# Nanobody substitutions against a Bacillaceae metal transporter

Target, a metal transporter from Bacillaceae: MATVKFQLEPLTCPSCVHKIEKALNKMDGVEEAKVLFNSSKVKATFHEETVSAEKLQETIEKLGYPVID

Starting nanobody (each chain is numbered sequentially): QVQLQESGGGLVQAGGSLRLSCAASGHAQYIWITGWFRQAPGKEREFVGAIDLEDGSTSYADSVKDRFTISRDNAKNTVYLEMNNLKPEDTAVYYCAATKYWVEQVYEAKFYKYWGQGTQVTVSS

Structure prediction before any mutation:
């Protein structure tokens, strides 16, 4: 099990938190995903044999939230 | 893109010291963690240590933690590995590597996106 944090471009609305958390938490292999709205970070704990950090980042970006990397 | 370049490798006698440098260029401001790995001939690559570039905290493999120190100069986008009391078993190619996100499992090479080409360190007895 692994834990990562992604830095996003600044989030402009609180509803973005729910959208990102819902999408990540429904992914197979994701144990927990939390959006840190004030710092615009996403912290995720996941089973790395089932899903990759790259897939998590891709999911966030496809929702319309660029990851600073 | 980030490019990493190691320097400072060479030949040293046992008990000696070397300082390796890892200079980052390109989008270096987005690096979260810089790690050092090493690989001896015929052996698997192993974790040496890492530094979190946000808060300066460091982690080390047990085999080196009393002898090696990682530091940084953020103005130069450079991370250093200071190696003291070197032993013949420290002989390896040393690689610096960097993550594009924060990761708790800093010892796992798979989380490092960017890698340098390596610098040879040889410790003679």
């Amino acid at each position: 099990m692994a834990t990562v944090k992604f830095q996003l471009e600044p989030l402009t609305c609180p509803s973005c938190v729910h959208k990102i958390e819902k999408a990540l938490n429904k992914m197979d292999g994701v144990e927990e995903a939390k959006v840190l709205f004030n710092s615009s970070k996403v912290k995720a704990t996941f089973h790395e044999e089932t899903v990759s950090a790259e897939k998590l980042q891709e999911t966030i970006e496809k929702l319309g939230y660029p990851v600073i990397d | 893109q980030v490019q990493l370049q190691e320097s400072g490798g060479g030949l040293v006698q046992a008990g000696g010291s070397l300082r390796l440098s890892c200079a980052a260029s390109g989008h270096a401001q987005y690096i979260w963690i810089t790690g050092w790995f090493r690989q001896a001939p015929g052996k698997e690559r192993e974790f040496v240590g890492a530094i979190d570039l946000e808060d300066g905290s460091t982690s080390y493999a047990d085999s080196v933690k009393d002898r090696f120190t990682i530091s940084r100069d953020n103005a130069k986008n450079t991370v250093y590995l200071e190696m003291n009391n070197l032993k013949p078993e420290d002989t390896a190619v040393y690689y610096c590597a960097a993550t594009k996100y924060w990761v708790e499992q800093v010892y796992e090479a798979k989380f490092y996106k960017y890698w340098g080409q390596g610098t040879q360190v040889t410790v003679s007895s």

All structures and binding effects described here were predicted by computation, not measured in a laboratory.

## Step 1: p.Tyr101Phe, p.Gln105Leu and p.Lys110Arg

Together, these CDR3 substitutions sharply lowered predicted affinity relative to the starting nanobody, the initial working design. Originally, Tyr101 lay against the target's Val4, Phe6 and Ala53, Gln105 touched Ala2 and hydrogen-bonded to the Thr3 backbone, and Lys110 formed a salt bridge with Glu48. The variant had no reliable binding pose, and the loss could not be assigned to any one change.

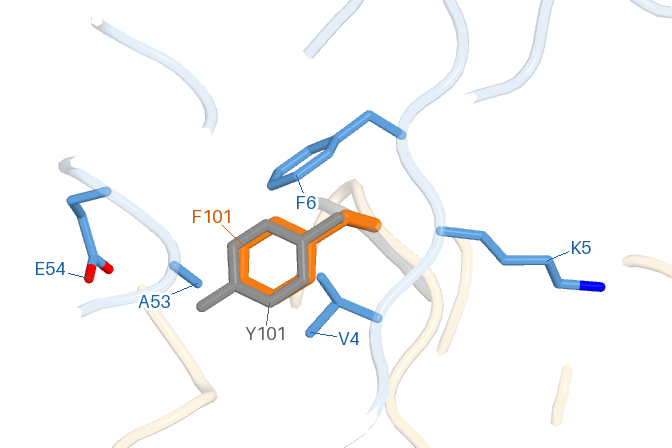
The p.Tyr101Phe substitution, overlaid on the earlier pose near Val4, Phe6 and Ala53, with the old side chain gray, the new one orange and target residues blue. Dashes in these pictures mark polar contacts in a single prediction; the text follows the consensus of the predictions, so the two can differ.

## Step 2: p.Lys110Ala

The predicted effect of p.Lys110Ala on target engagement was a clear reduction. The binder's lysine had rested against the target's Glu48 and paired with its negative charge. Alanine, short and uncharged, made no lasting contact, which suggested that this pairing had been useful. Lys110 stayed.

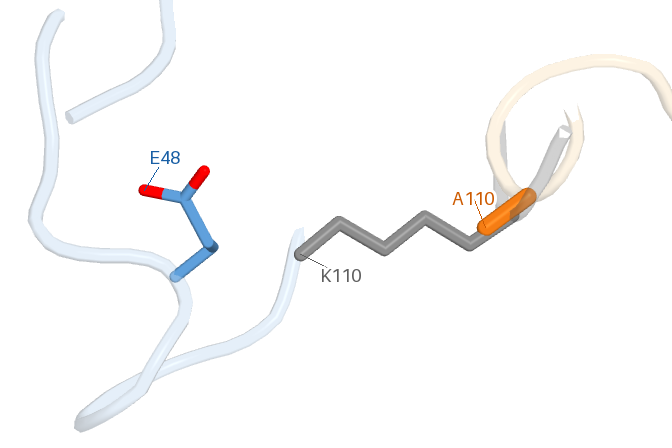
The p.Lys110Ala substitution beside target Glu48.

## Step 3: p.Tyr101Phe, p.Glu104Arg and p.Phe111Leu

This CDR3 combination greatly weakened modelled binding and was dropped. In the working design, Glu104 hydrogen-bonded to the target's Thr3, including backbone to backbone, and Phe111 leaned on Ala2. Reversing the charge at 104 or shrinking the side chain at 111 might have disturbed those contacts, but no dependable pose emerged, and neither change was tested alone.

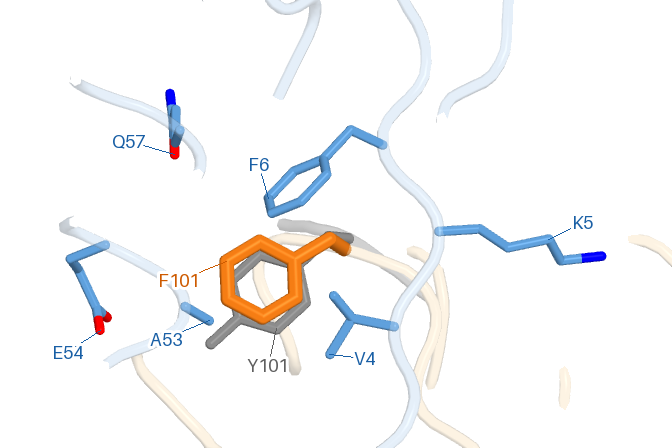
The p.Tyr101Phe substitution with target Val4, Phe6, Ala53 and Gln57.

## Step 4: p.Trp102Tyr

The verdict on p.Trp102Tyr was a severely impaired binder, by prediction. The binder's Trp102 had stretched along Thr3, Val4 and Lys5 in a target strand, its backbone hydrogen-bonded to that of Lys5. With tyrosine, the nanobody could not be placed with confidence. A smaller ring perhaps covered too little of the strand, so tryptophan was retained.

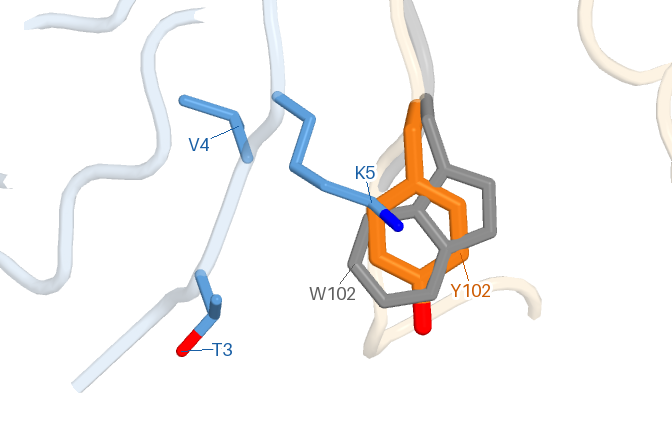
The p.Trp102Tyr substitution beside target Thr3, Val4 and Lys5.

## Step 5: p.Lys110Arg

Taken alone, p.Lys110Arg lowered expected affinity far below that of the working design. Arginine preserved the positive charge that Lys110 had offered the target's Glu48, yet the pose became uncertain. Its broad, flat tip may have fitted poorly, though the contacts did not explain why it fared worse than alanine. This discarded change could by itself have accounted for step 1.

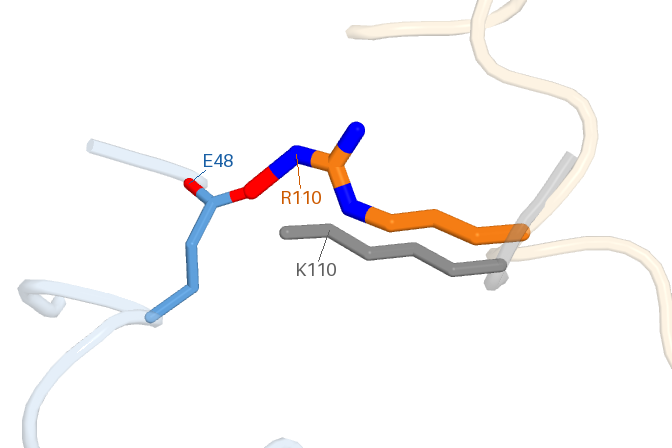
The p.Lys110Arg substitution beside target Glu48.

## Step 6: p.Tyr101Phe

On its own, p.Tyr101Phe improved predicted target engagement and entered the working design. Phenylalanine kept tyrosine's contacts with the target's Val4, Phe6 and Ala53, while the binder's Trp32 in CDR1 gained a contact with Lys5. That patch is nonpolar, so a ring without a hydroxyl plausibly suited it better. The losses in steps 1 and 3 therefore seemed to stem from the accompanying substitutions.

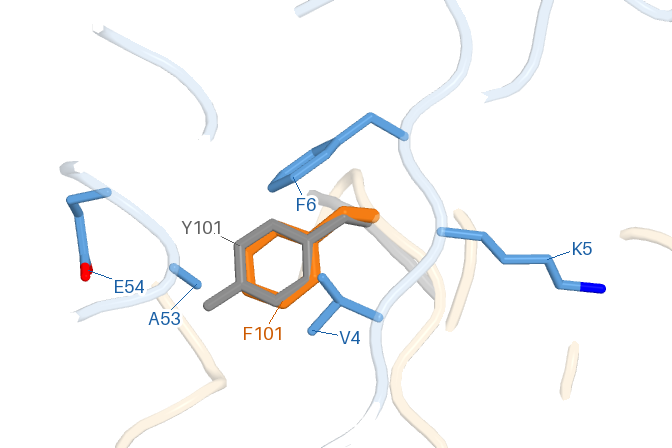
The p.Tyr101Phe substitution among target Val4, Lys5, Phe6, Ala53 and Glu54.

## Step 7: p.Trp102Gln

Substituting glutamine for Trp102 drastically weakened computed binding and was not carried forward. The tryptophan's contacts along the target's Thr3 to Lys5 gave way to an unresolved pose. Glutamine could in principle make the same backbone hydrogen bond, so the missing ingredient was probably the large ring surface.

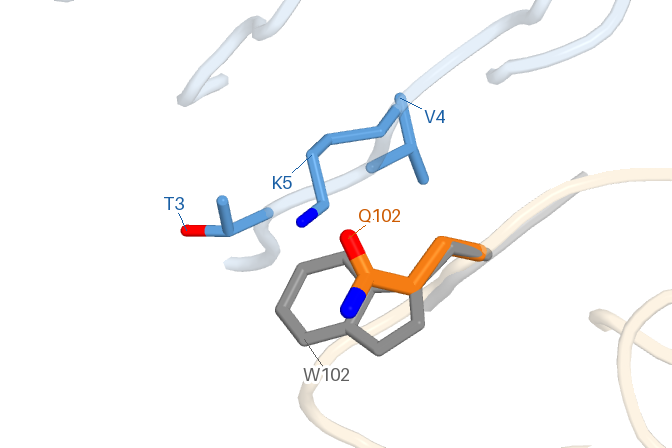
The p.Trp102Gln substitution, overlaid on the earlier pose beside target Thr3, Val4 and Lys5.

## Step 8: p.Val103Ala

The p.Val103Ala variant was predicted to be a much poorer binder. Val103 in CDR3 had nestled against the target's Val4, whereas alanine yielded no trustworthy pose. Valine offers more nonpolar surface and favors an extended backbone, and either property might have supported the hydrogen bonds made by its neighbors. It remained in place.

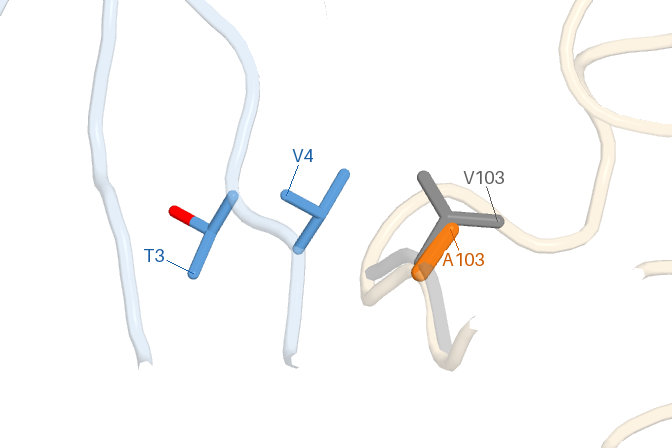
The p.Val103Ala substitution beside target Thr3 and Val4.

## Step 9: p.Val103Ala, p.Glu104Gln and p.Phe111Tyr

With these substitutions, modelled affinity fell steeply, and the working design stood. The binder's Val103, Glu104 and Phe111 had met the target's Val4, Thr3 and Ala2, respectively, but the variant's position was uncertain. Since p.Val103Ala had been so damaging alone, the result revealed little about the other changes, except that they did not rescue it.

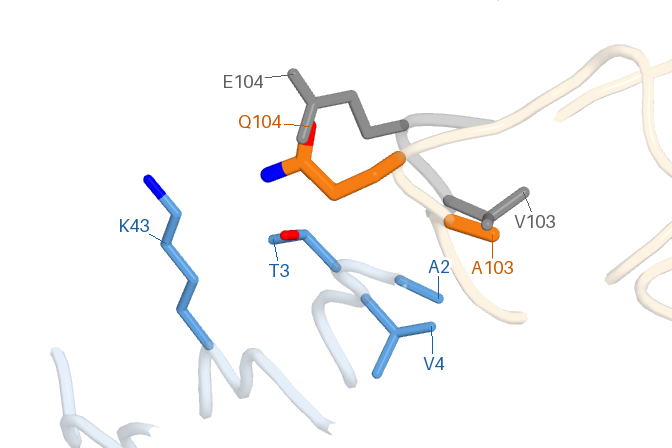
The p.Glu104Gln and p.Val103Ala substitutions, overlaid on the earlier pose near target Ala2, Thr3, Val4 and Lys43.

## Step 10: p.Tyr30His, p.Trp102Phe and p.Phe111His

The computed effect of this set was a large drop in target engagement, and it was discarded. Tyr30 in CDR1 had touched the target's Ile68, Trp102 had covered Thr3 to Lys5, and Phe111 had contacted Ala2. No convincing pose remained. Earlier steps made the loss of Trp102 the likeliest cause, although the histidines could have contributed.

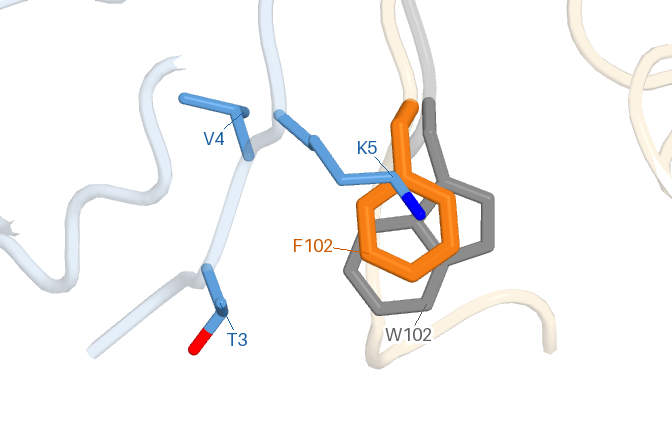
The p.Trp102Phe substitution beside target Thr3, Val4 and Lys5.

## Step 11: p.Tyr30His, p.Lys100Tyr and p.Tyr114Arg

These substitutions strengthened predicted binding, and all joined the working design. Where Tyr30 had touched only the target's Ile68, His30 also reached Asp69 and hydrogen-bonded to its backbone. In CDR3, Tyr100 lay against Asp69 as lysine had. Tyr114 had only grazed Asp69, and Arg114 made no persistent contact.

Histidine's ring nitrogens suit a backbone partner, making the new hydrogen bond an appealing explanation. The changes arrived together, however, so none could take the credit.

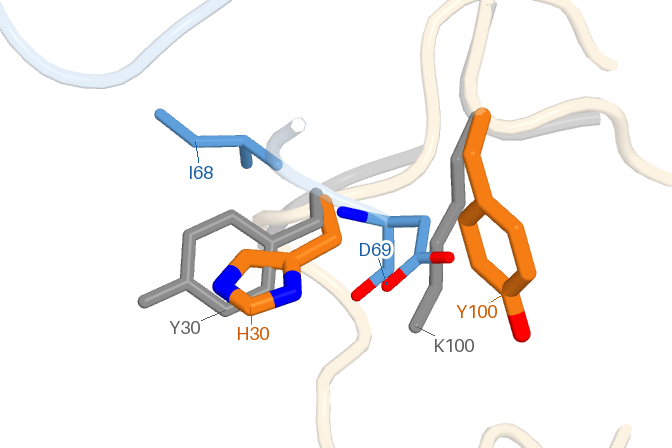
The p.Tyr30His and p.Lys100Tyr substitutions beside target Ile68 and Asp69.

## Step 12: p.Gln105Glu

The prediction for p.Gln105Glu was an impaired binder, so Gln105 was kept. Like glutamine, glutamate touched the target's Ala2 and hydrogen-bonded to the Thr3 backbone, leaving the decline unexplained by contacts. One possibility was the cost of adding negative charge to a loop that already carried Glu104 and Glu108, the latter close to the target's Glu48.

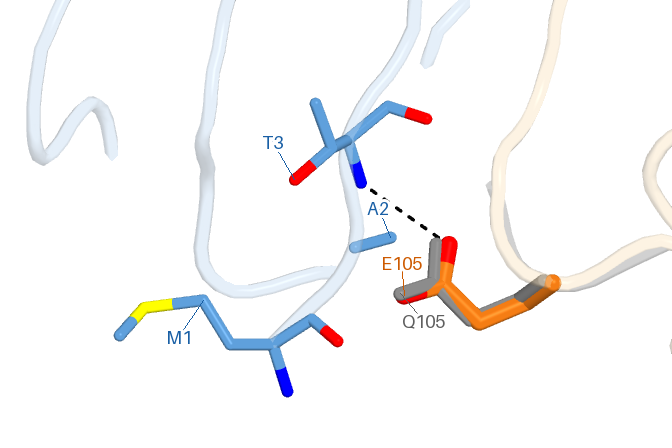
The p.Gln105Glu substitution beside target Met1, Ala2 and Thr3.

## Step 13: p.Tyr100Thr

Replacing Tyr100 with threonine raised expected affinity, and this variant became the working design. Tyrosine had simply rested against the target's Asp69, while threonine kept that contact and added a hydrogen bond. Its short side chain probably held a hydroxyl at a more suitable distance. The binder's Lys113 also came into contact with Glu54 on a target helix, which may have helped.

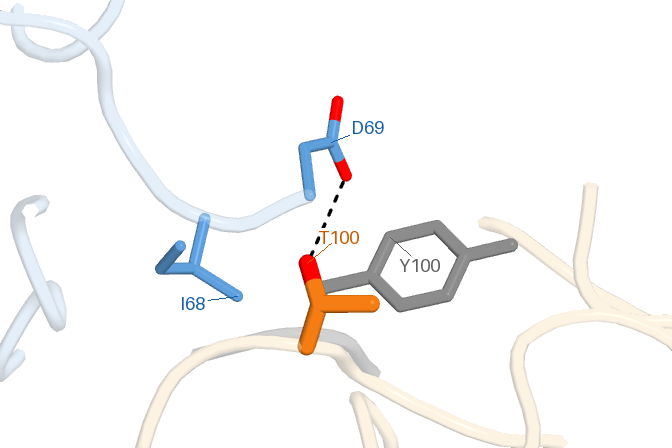
The p.Tyr100Thr substitution beside target Ile68 and Asp69.

## Step 14: p.Phe101Trp, p.Val103Met and p.Phe111Leu

Predicted target engagement with these substitutions was comparable to that of the working design, which stayed unchanged. Trp101 kept phenylalanine's contacts with the target's Val4, Phe6 and Ala53 and extended to Glu54. Met103 only brushed Thr3 and Val4, where valine had sat firmly on Val4. Leu111 held on to Ala2 but lacked Phe111's contact with Ala53.

Elsewhere, the binder's His27 gained a hydrogen bond to the Asp69 backbone, and Lys113 left Glu54 for a salt bridge with Asp69. Glu104 lost a hydrogen bond to Thr3, and Lys110 lost its salt bridge with Glu48. Gains and losses apparently balanced.

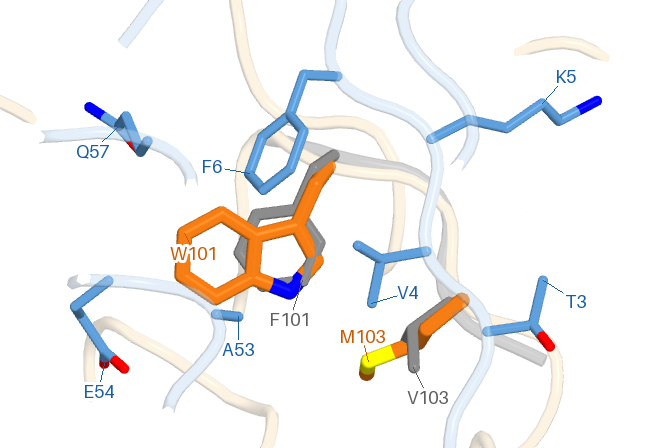
The p.Phe101Trp and p.Val103Met substitutions near target Thr3, Val4, Phe6, Ala53 and Glu54.

## Step 15: p.Val103Trp

The p.Val103Trp substitution severely weakened modelled binding and was set aside. Valine's contact with the target's Val4 gave way to a pose too uncertain to interpret. With alanine also costly and methionine tolerated in combination, the position seemed to call for a medium-sized nonpolar side chain. Tryptophan was probably too bulky.

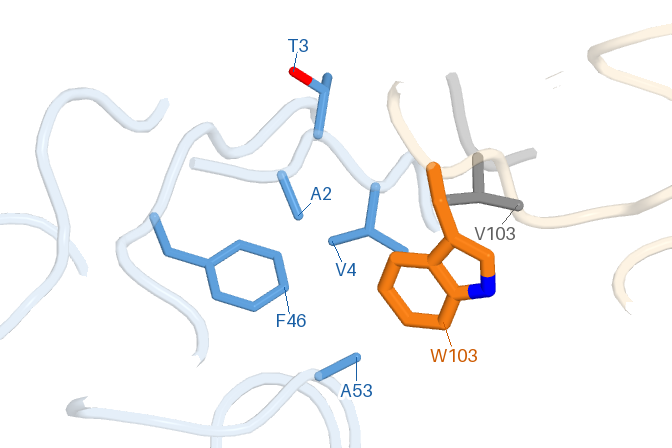
The p.Val103Trp substitution near target Ala2, Thr3, Val4, Phe46 and Ala53.

## Step 16: p.Trp32Ile, p.Phe101Asn and p.Glu104Tyr

This variant was computed to be a far weaker binder and was not adopted. Trp32 had lain against the target's Lys5 and Lys41, Phe101 had covered the nonpolar patch around Phe6, and Glu104 had hydrogen-bonded to Thr3. The variant had no credible pose. A small polar asparagine seemed ill-suited to that patch, but any of the changes could have been responsible.

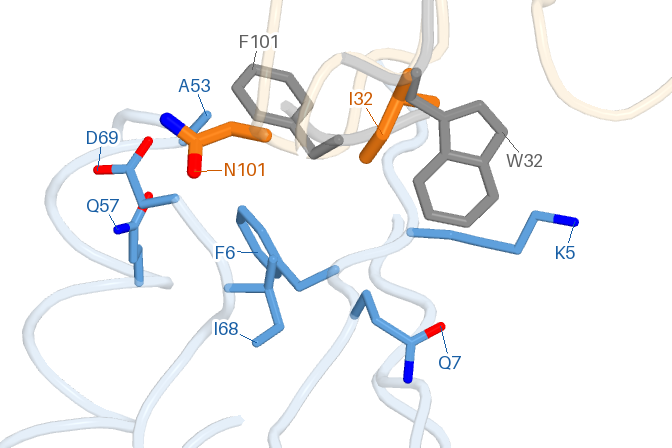
The p.Phe101Asn and p.Trp32Ile substitutions, overlaid on the earlier pose near target Lys5, Phe6, Gln7 and Ala53.

## The resulting design

The best design overall came from step 13. It carried p.Tyr30His, p.Lys100Thr, p.Tyr101Phe and p.Tyr114Arg relative to the starting nanobody, and was predicted to bind far better, with a confidently modelled interface.

Final nanobody: QVQLQESGGGLVQAGGSLRLSCAASGHAQHIWITGWFRQAPGKEREFVGAIDLEDGSTSYADSVKDRFTISRDNAKNTVYLEMNNLKPEDTAVYYCAATTFWVEQVYEAKFYKRWGQGTQVTVSS

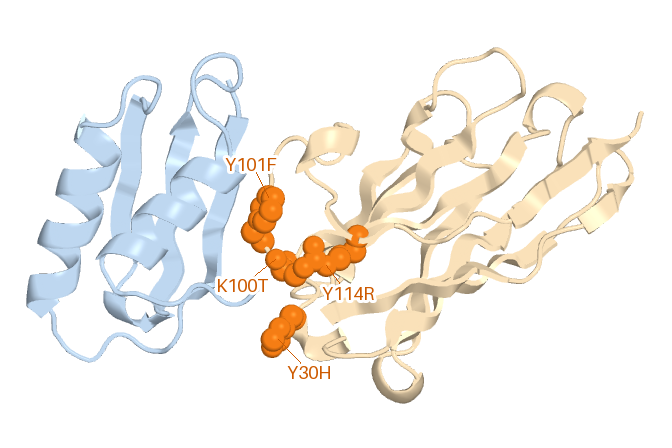
The whole final complex, with the target pale blue, the binder pale orange and side chains that differ from the start shown as orange spheres.

## What this target wants from a binder

The predictions favored a CDR3 running along the target's strand from Ala2 to Phe6, secured by backbone hydrogen bonds from Trp102 and Glu104. They favored phenylalanine at binder position 101 against Val4, Phe6 and Ala53, tryptophan at 102, a medium-sized nonpolar residue such as valine at 103, and neutral glutamine at 105. Trp32, Glu104 and Phe111 also contacted the target, but were never changed individually.

Around this core, the best model had polar partners for the target's acidic residues. Thr100 and His30 hydrogen-bonded to Asp69, although histidine's benefit was never isolated. Lys110 paired with Glu48, and Lys113 with Glu54.

The changes to avoid, according to the predictions, were replacing Trp102 with smaller residues, making 103 very small or very large, putting a negative charge at 105, and exchanging Lys110 for alanine or even arginine.